Scientist: The target is a response regulator receiver protein.

Target sequence: MMKKILIVEDEQSLLKLLELNFKSSGYEVFKAINGEEAFAVAMREQPNLILLDILLPGESGINVLERLKKNEKTKAIPVVMLTNFNEPERIEQARKKGAVDYLVKSSNDPSTVLEKVKKYLEEE

Starting binder sequence: SDEEEDERIEKIARKRFRELVEDLGVSEEEFEFLFGNFSGDSMFVVNTIRRTKDPELYNEGKKSLRKMLQ

In silico complex, binder last:
């Protein structure tokens, strides 16, 4: 059964690059551009992993993370932050609120993102 | 001073960004635009173009960079 990834990112160029890489590697990809859509898709599609940006229109990704981790249907879904912010305090805040990992965009590309999150997709 | 430290940080960041985009053949005007709008998103696209072995990701990355330049 194909593993499902939800990518939450409002920049279309990044969404496309991430989508192409994950699809070519055998994953089903869902996309959201804001927190409202991210929560709806997570509830509906029950992805195996969520990649989540902090900077989103309308609602911070940290708030989206909190909402996902408080809801019984979504709290078990691993959430990895993929974001421009690299301050140690933000990294620790995200971990305390339930993110399993934190990736900084400036240090990554679609292939390194996939490599680093693969472990959260391989559970049996 | 804060001013001296800010100038030092900018100089380092500019040098590192130039090293990252050096192989892409960007003009000086394009460099200043990318650096002036420098973000993790721009770096993610540049990293994709420079690192990928997948022709479709390479081509899509270049399209993305062109969009960011306009």
């Amino acid at each position: 059964m194909m593993k499902k990834i939800l990518i939450v990112e409002d920049e279309q160029s990044l969404l496309k690059l991430l989508e192409l890489n994950f699809k070519s590697s055998g994953y089903e990809v869902f996309k959201a551009i804001n927190g409202e859509e991210a929560f709806a898709v997570a509830m509906r599609e029950q992805p195996n992993l969520i990649l989540l940006d902090i900077l989103l229109p309308g609602e911070s990704g940290i708030n989206v993370l909190e909402r996902l981790k408080k809801n019984e249907k979504t709290k078990a879904i691993p959430v990895v932050m993929l974001t421009n912010f690299n301050e140690p305090e933000r990294i620790e805040q995200a971990r305390k609120k339930g993110a399993v990992d934190y990736l900084v965009k400036s240090s990554n590309d679609p292939s390194t993102v996939l490599e680093k999150v693969k472990k959260y997709l391989e559970e049996e | 001073s804060d001013e001296e430290e800010d100038e030092r940080i900018e100089k380092i960041a500019r040098k590192r960004f130039r090293e990252l985009v050096e192989d892409l053949g960007v003009s000086e005007e394009e460099f200043e635009f990318l650096f002036g709008n420098f973000s993790g998103d721009s770096m993610f696209v540049v990293n994709t173009i420079r690192r990928t072995k997948d022709p479709e990701l390479y081509n899509e990355g270049k399209k993305s960079l062109r969009k960011m330049l306009q």

All structures and binding outcomes here are computed, not measured.

Is the D41W/V45D/S64L variant predicted to be a better binder than the starting design?

Colleague: No, it is predicted worse. In the binder's second helix, D41 forms a salt bridge with target K105 and hydrogen bonds with target N84. Tryptophan removes that charge and adds bulk. V45D puts a charge beside the target's nonpolar L14 and L17, while S64L enlarges a third-helix residue that grazes target S13 and L17. The variant has no reliably modelled position on the target, and any of these changes could be responsible. The starting design remains the parent sequence.

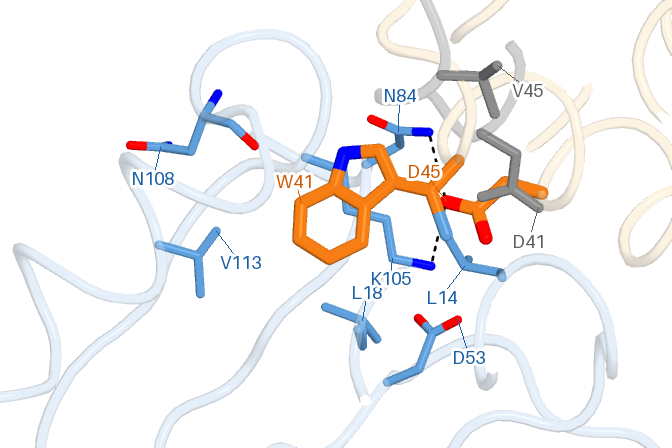
D41W and V45D are shown with old side chains in gray, new ones in orange, and target residues including L14, N84 and K105 in blue. Each close-up shows one of several predicted models, with close polar atoms joined by dashes; only those that persist from model to model count as bonds in the text.

Scientist: Does F17L/K67E favour binding or disfavour it?

Colleague: The prediction favours it, so this becomes the parent sequence. Binder position 17, in the first helix, has no consistent target contact as phenylalanine or as the smaller leucine. Position 67, in the third helix, only brushes target S13 with either charge. The contacts don't explain the gain.

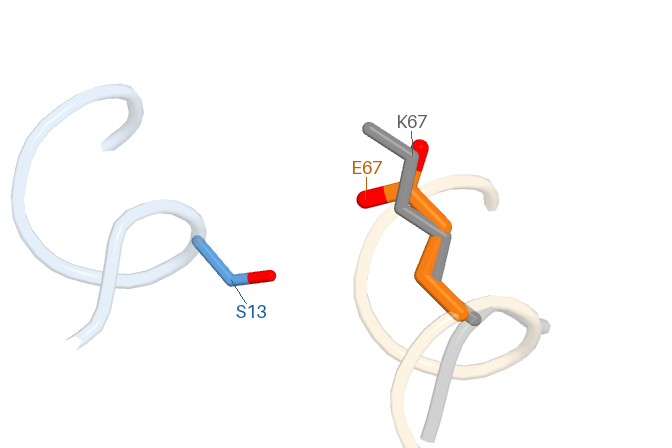
K67E is shown beside target S13.

Scientist: Does binding survive G40T/R51Y intact?

Colleague: No, it is predicted to weaken, and both changes are dropped. Both sit in the binder's second helix. R51 rests against target D109 and forms a salt bridge that neutral tyrosine cannot supply. G40 lies close to target N84, K105 and S106, where a branched threonine may lack room. Either could matter, but the variant's placement is too uncertain to show new contacts.

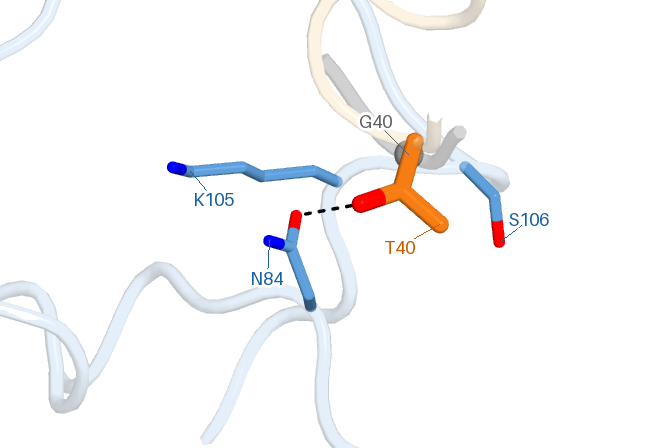
G40T is shown with target N84, K105 and S106.

Scientist: Does N47E/R51K undermine what the parent sequence already does well?

Colleague: Yes, predicted binding falls sharply, with no dependable bound arrangement, so the parent stays. Binder N47, in the second helix, hydrogen bonds to the target backbone at S106 and N108. Its amide can both donate and accept hydrogen bonds, whereas the longer glutamate can only accept. R51K keeps the positive charge facing target D109 but gives up arginine's broad, forked tip. I infer that geometry matters along this target loop, though the two effects can't be separated.

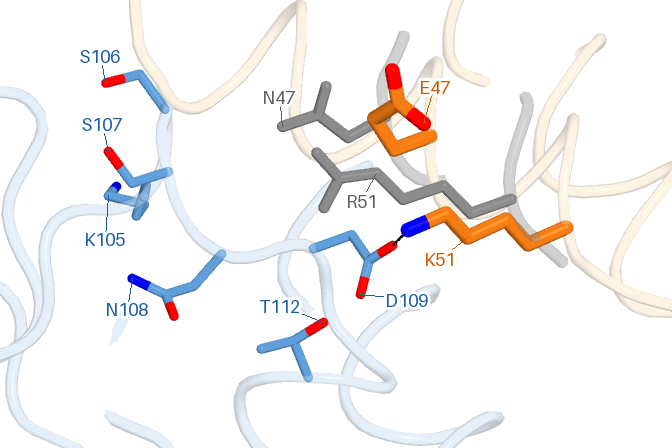
N47E and R51K are shown along the target stretch from K105 to D109.

Scientist: Is E22K, on its own, expected to make a better binder?

Colleague: No, it is predicted worse and is left behind. This reverses a charge in the binder's first helix, where neither glutamate nor lysine keeps contact with the target. Charge balance within the binder might be involved, but the interface offers no explanation.

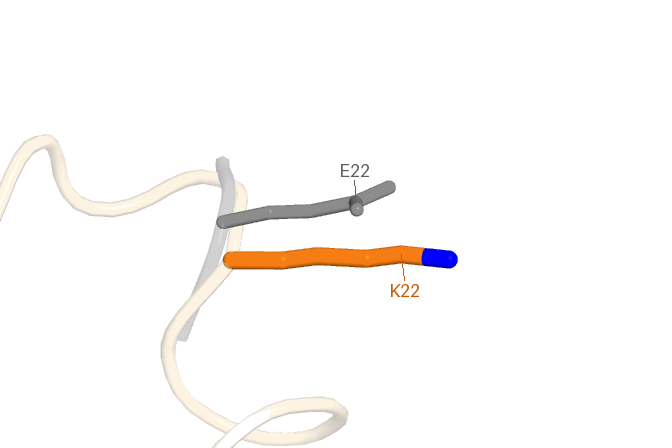
E22K is shown with no target residue near enough to draw.

Scientist: Does D41K/S64I help binding or hinder it?

Colleague: It hinders predicted binding, so the parent is unchanged. Binder D41 sits near the target's like-charged E9 and E11, and lysine makes use of that acidic patch, forming salt bridges with target E9 and D10. Binder I64 also settles against target S13 and L17, which serine only skimmed. However, the bridge to target K105 and a hydrogen bond to target N84 disappear, although the backbone bond to N84 remains. The lost interactions may be worth more than the new ones, or isoleucine may carry its own cost.

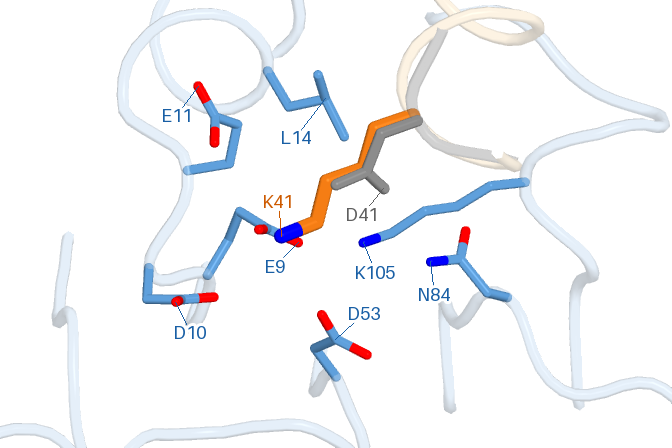
D41K is shown among target residues including E9, D10, E11, N84 and K105.

Scientist: Does binding hold up under G61P?

Colleague: No, it weakens greatly in the prediction, and glycine stays. Binder G61 lies in the third helix, just touching target L17. Proline lacks the backbone NH that a helix needs for hydrogen bonding, and its ring takes up space where there was no side chain. It could bend the helix or crowd the target, though no trustworthy complex emerges to show which.

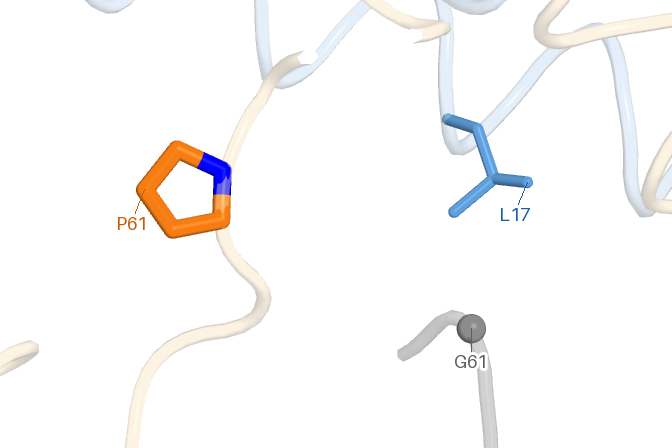
G61P is shown near target L17, with the variant laid onto the parent's pose.

Scientist: Does D54E undercut the parent sequence?

Colleague: Yes, modelled binding is far worse, so aspartate is retained. Binder D54 sits in the loop between the second and third helices and only grazes target S24. Glutamate keeps the charge and adds one methylene, yet the binder no longer finds a clear position. So faint a contact doesn't explain that. Aspartate often stabilises turns and helix starts by bonding to nearby backbone, which might be its role here.

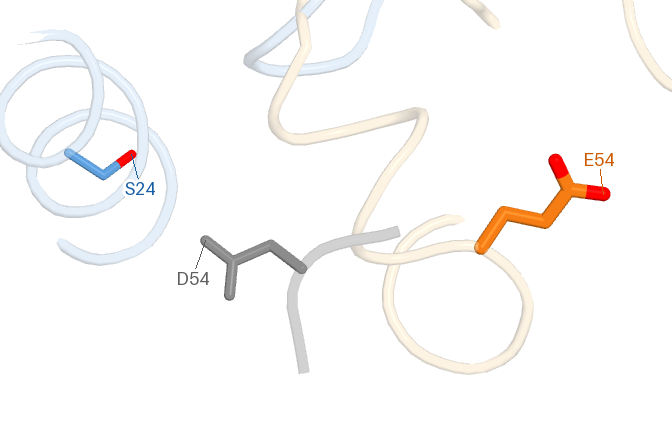
D54E is shown near target S24, with the variant superimposed on the parent's pose.

Scientist: Is E10R/S39M predicted to be the better binder here?

Colleague: Yes, predicted better, and both changes join the parent sequence. Neither position 10 in the first helix nor 39 in the second has a lasting target contact, before or after. Elsewhere, binder F33 now lies against target L55 and F85, and binder N37 against target L55, while binder D41 loses its backbone hydrogen bond to target N84. The pair may shift how the second helix sits, letting it cover more nonpolar surface.

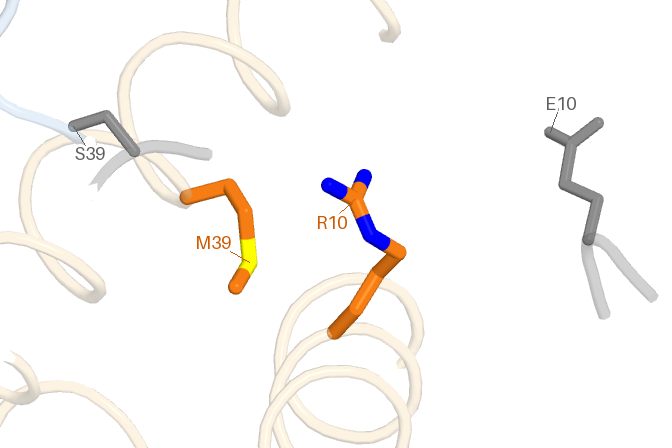
E10R and S39M are shown with the old binder laid onto the new pose and no target residue close enough to draw.

Scientist: Does F44M/R51Q favour binding or disfavour it?

Colleague: It strongly disfavours predicted binding and is not kept. Binder F44, in the second helix, nestles among target L14, L18, K105, N108, D109 and P110. Methionine reaches most of these, trading target L18 for L82, but is flexible where the ring is flat and rigid. Binder Q51 loses the salt bridge and only brushes target D109 and T112. Binder L57 also loses contact with target L17. New hydrogen bonds from binder S64 and E67 to target S13 apparently don't compensate. Poorer filling, the missing charge or both could account for the drop.

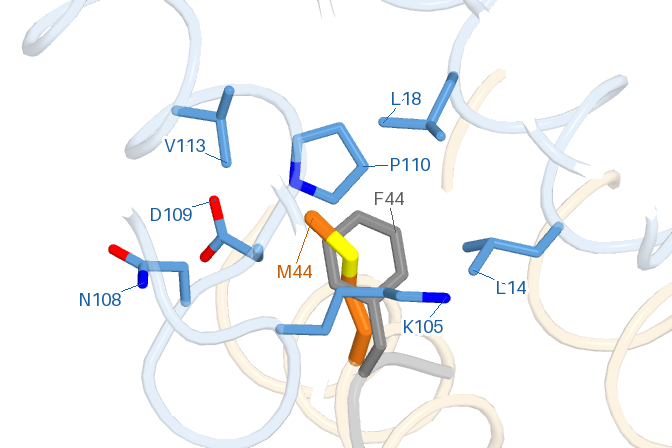
F44M is shown among target residues including L14, L18, K105 and P110.

Scientist: Does binding come through L24E intact?

Colleague: Yes, and it is predicted to improve greatly, so L24E is carried forward. Position 24 lies in the loop after the binder's first helix, and neither side chain makes steady contact with the target. The gain belongs to this single change, but the contacts don't explain it. Glutamate may suit a water-exposed loop better than leucine, or favour a loop shape that positions the helices well.

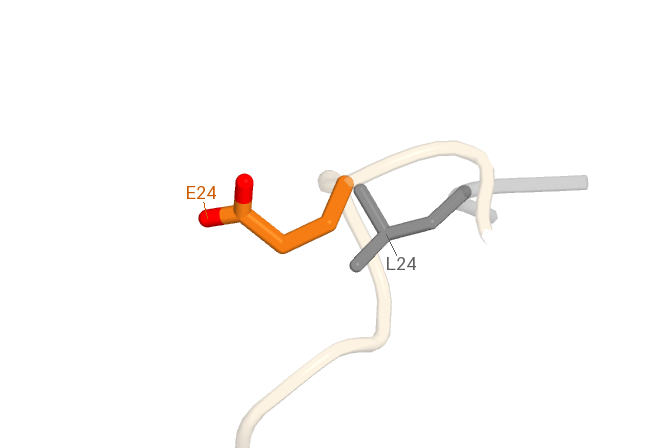
L24E is shown with no target residue within drawing range.

Scientist: Does E56D/L57M undermine what the parent does well?

Colleague: No, it keeps pace in the prediction, though without a gain the parent stays. Both changes lie in the third helix. The shorter D56 mostly withdraws from target L20. Binder M57 preserves leucine's contacts with target L17, L20 and N21 and also reaches P110, while binder F44 picks up target V113. This patch seems to accept another nonpolar side chain, although a small gain and a small loss could be cancelling.

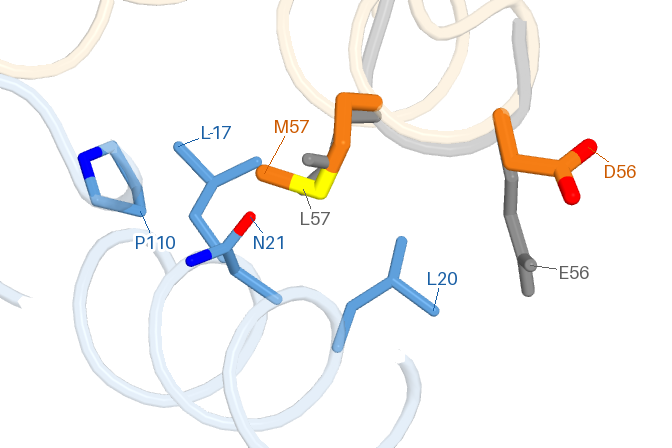
L57M and E56D are shown with target L17, L20, N21 and P110.

Scientist: Is D41M/N47H/M68Q expected to bind better?

Colleague: No, it is predicted far worse, with no well-defined complex, and is discarded. Methionine at binder position 41 cannot form the salt bridge to target K105. Histidine at 47 can hydrogen bond, but its ring may not meet the target backbone at S106 and N108 as asparagine does. Near the end of the third helix, binder M68 lies against target E11 and S13, and glutamine makes that position more polar. With separate contact sites altered together, none can be singled out.

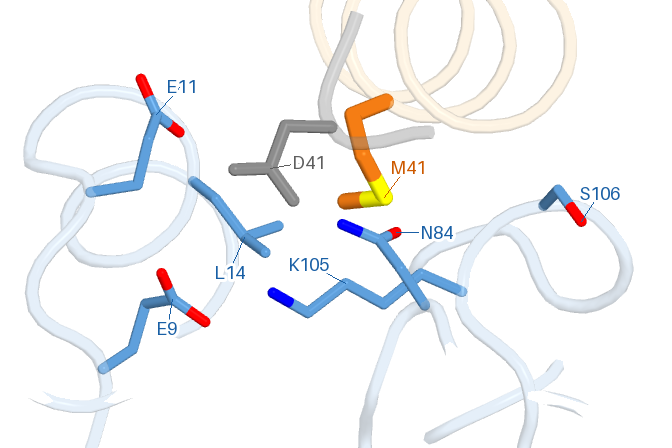
D41M is shown with target residues including E9, E11, N84 and K105.

Scientist: Does E56D/M68G work for binding or against it?

Colleague: Heavily against it, by the prediction, so neither change is adopted. The variant cannot be placed with confidence. E56D shortens the side chain touching target L20, and M68G removes the one covering target E11 and S13, leaving a glycine that may also loosen the helix. Since E56D is tolerated alongside L57M, I suspect M68G, although L57M could have masked a cost.

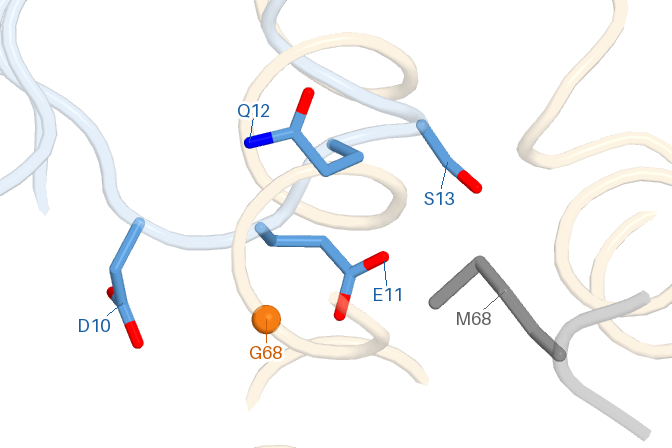
M68G is shown near target D10, E11, Q12 and S13, with the variant laid onto the parent's pose.

Scientist: Does binding survive F44Y/V45Y/S64Q intact?

Colleague: No, computed binding weakens severely, and the parent stands. Tyrosine at binder position 44 brings a hydroxyl into the partly nonpolar site around target L14, L18 and P110. In the parent, binder V45 now fits against target L17 and binder S64 against target S13, and both replacements are larger. Crowding is a plausible cause, but there is no reliable bound structure in which to locate it.

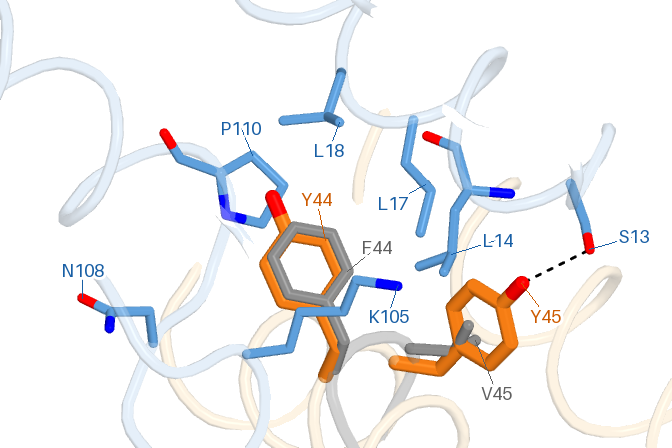
F44Y and V45Y are shown with target residues including L14, L17, L18 and P110.

Scientist: Does N47R/L57S erode the parent's hold on the target?

Colleague: Yes, the predicted loss is large, and the variant is set aside. Its placement is unresolved, so I can only reason from the parent. Arginine may be too long to reproduce binder N47's bonds to the target backbone at S106 and N108. Serine is small and polar, and probably cannot cover target L17, L20 and N21 as leucine or methionine does at binder position 57.

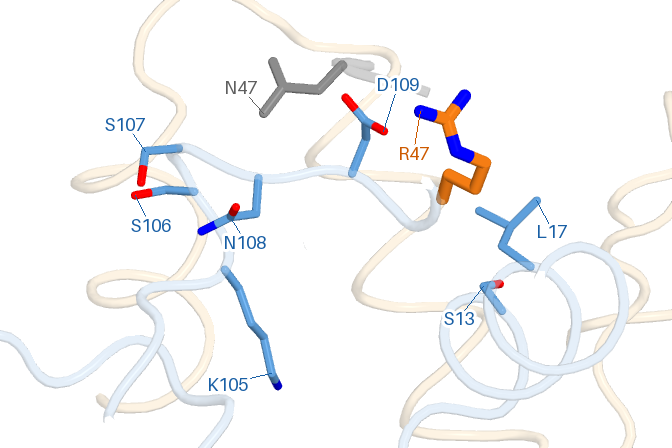
N47R is shown near target residues including S106, S107 and N108, with the variant overlaid on the parent's pose.

Scientist: Is S27D/S42V/R66K predicted to be the better binder?

Colleague: Yes, predicted better, and it becomes the parent sequence. S27D adds a negative charge to the loop after the first helix, S42V makes a second-helix position nonpolar, and R66K keeps a positive charge in the third helix. None consistently touches the target before or after, so the contacts leave the gain unexplained. An effect on the binder's own fold is possible.

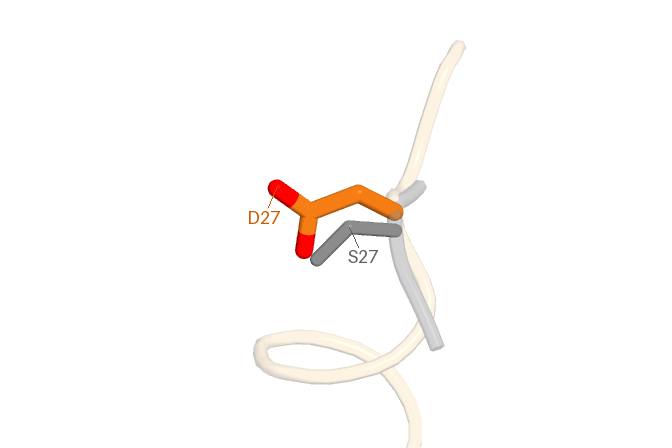
S27D is shown with no target residue close enough to appear.

Scientist: Does D41E/S64N/M68L favour binding or disfavour it?

Colleague: It disfavours predicted binding by a wide margin, so the parent is retained. Binder E41 keeps the salt bridge to target K105 but loses the hydrogen bond to target N84, and it approaches the target's acidic D53 as well as E9 and E11. Binder N64 gains a hydrogen bond to the backbone of target S13, and binder F44 reaches target L17, but binder L68 scarcely meets target E11 and S13. Added repulsion and lost contacts may outweigh the gains, though no change is isolated.

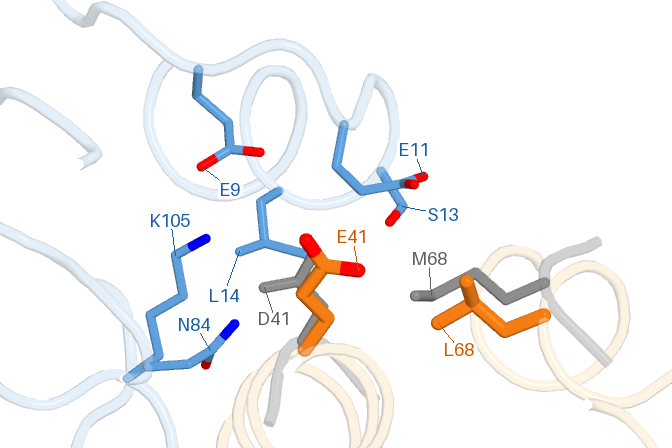
D41E and M68L are shown with target residues including E9, E11, S13, N84 and K105.

Scientist: Which design is best overall?

Colleague: The one combining E10R/F17L/L24E/S27D/S39M/S42V/R66K/K67E. It is predicted to bind far better than the starting design, with a confidently modelled interface.

Final binder sequence: SDEEEDERIRKIARKRLRELVEDEGVDEEEFEFLFGNFMGDVMFVVNTIRRTKDPELYNEGKKSLKEMLQ

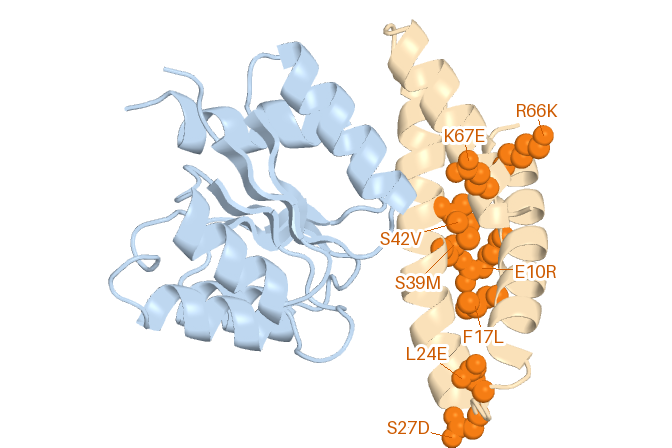
The whole final complex is shown with the target in pale blue, the binder in pale orange and side chains that differ from the start as orange spheres.

Scientist: What does this target want from a binder?

Colleague: The predictions favour a nonpolar centre with closely fitted polar contacts around it. In the centre, binder F44 supplies an aromatic ring among target L14, L18, P110 and V113. Binder V45, T48, L57 and E60 cover target L17, with leucine or apparently methionine suitable at 57. At the edges, binder F33 covers target L55 and F85, and the long, flexible binder M68 reaches target E11 and S13.

Among the binder's polar positions, they favour a short acid at 41 for target K105 and N84, a small amide at 47 for the target backbone at S106 and N108, and arginine at 51 for target D109 and the backbone of S107. Binder N37 adds hydrogen bonds to target N84. These preferences are inferred from contacts and combined changes.

The predictions argue against replacing those anchors even with similar residues, and every variant enlarging binder S64 also fares worse, though always alongside other changes. G61P, D54E and E22K are each disfavoured alone. All the predicted gains come from positions with little or no target contact, most clearly glutamate at binder position 24, so the favoured approach is to preserve the contact face and vary the structure supporting it.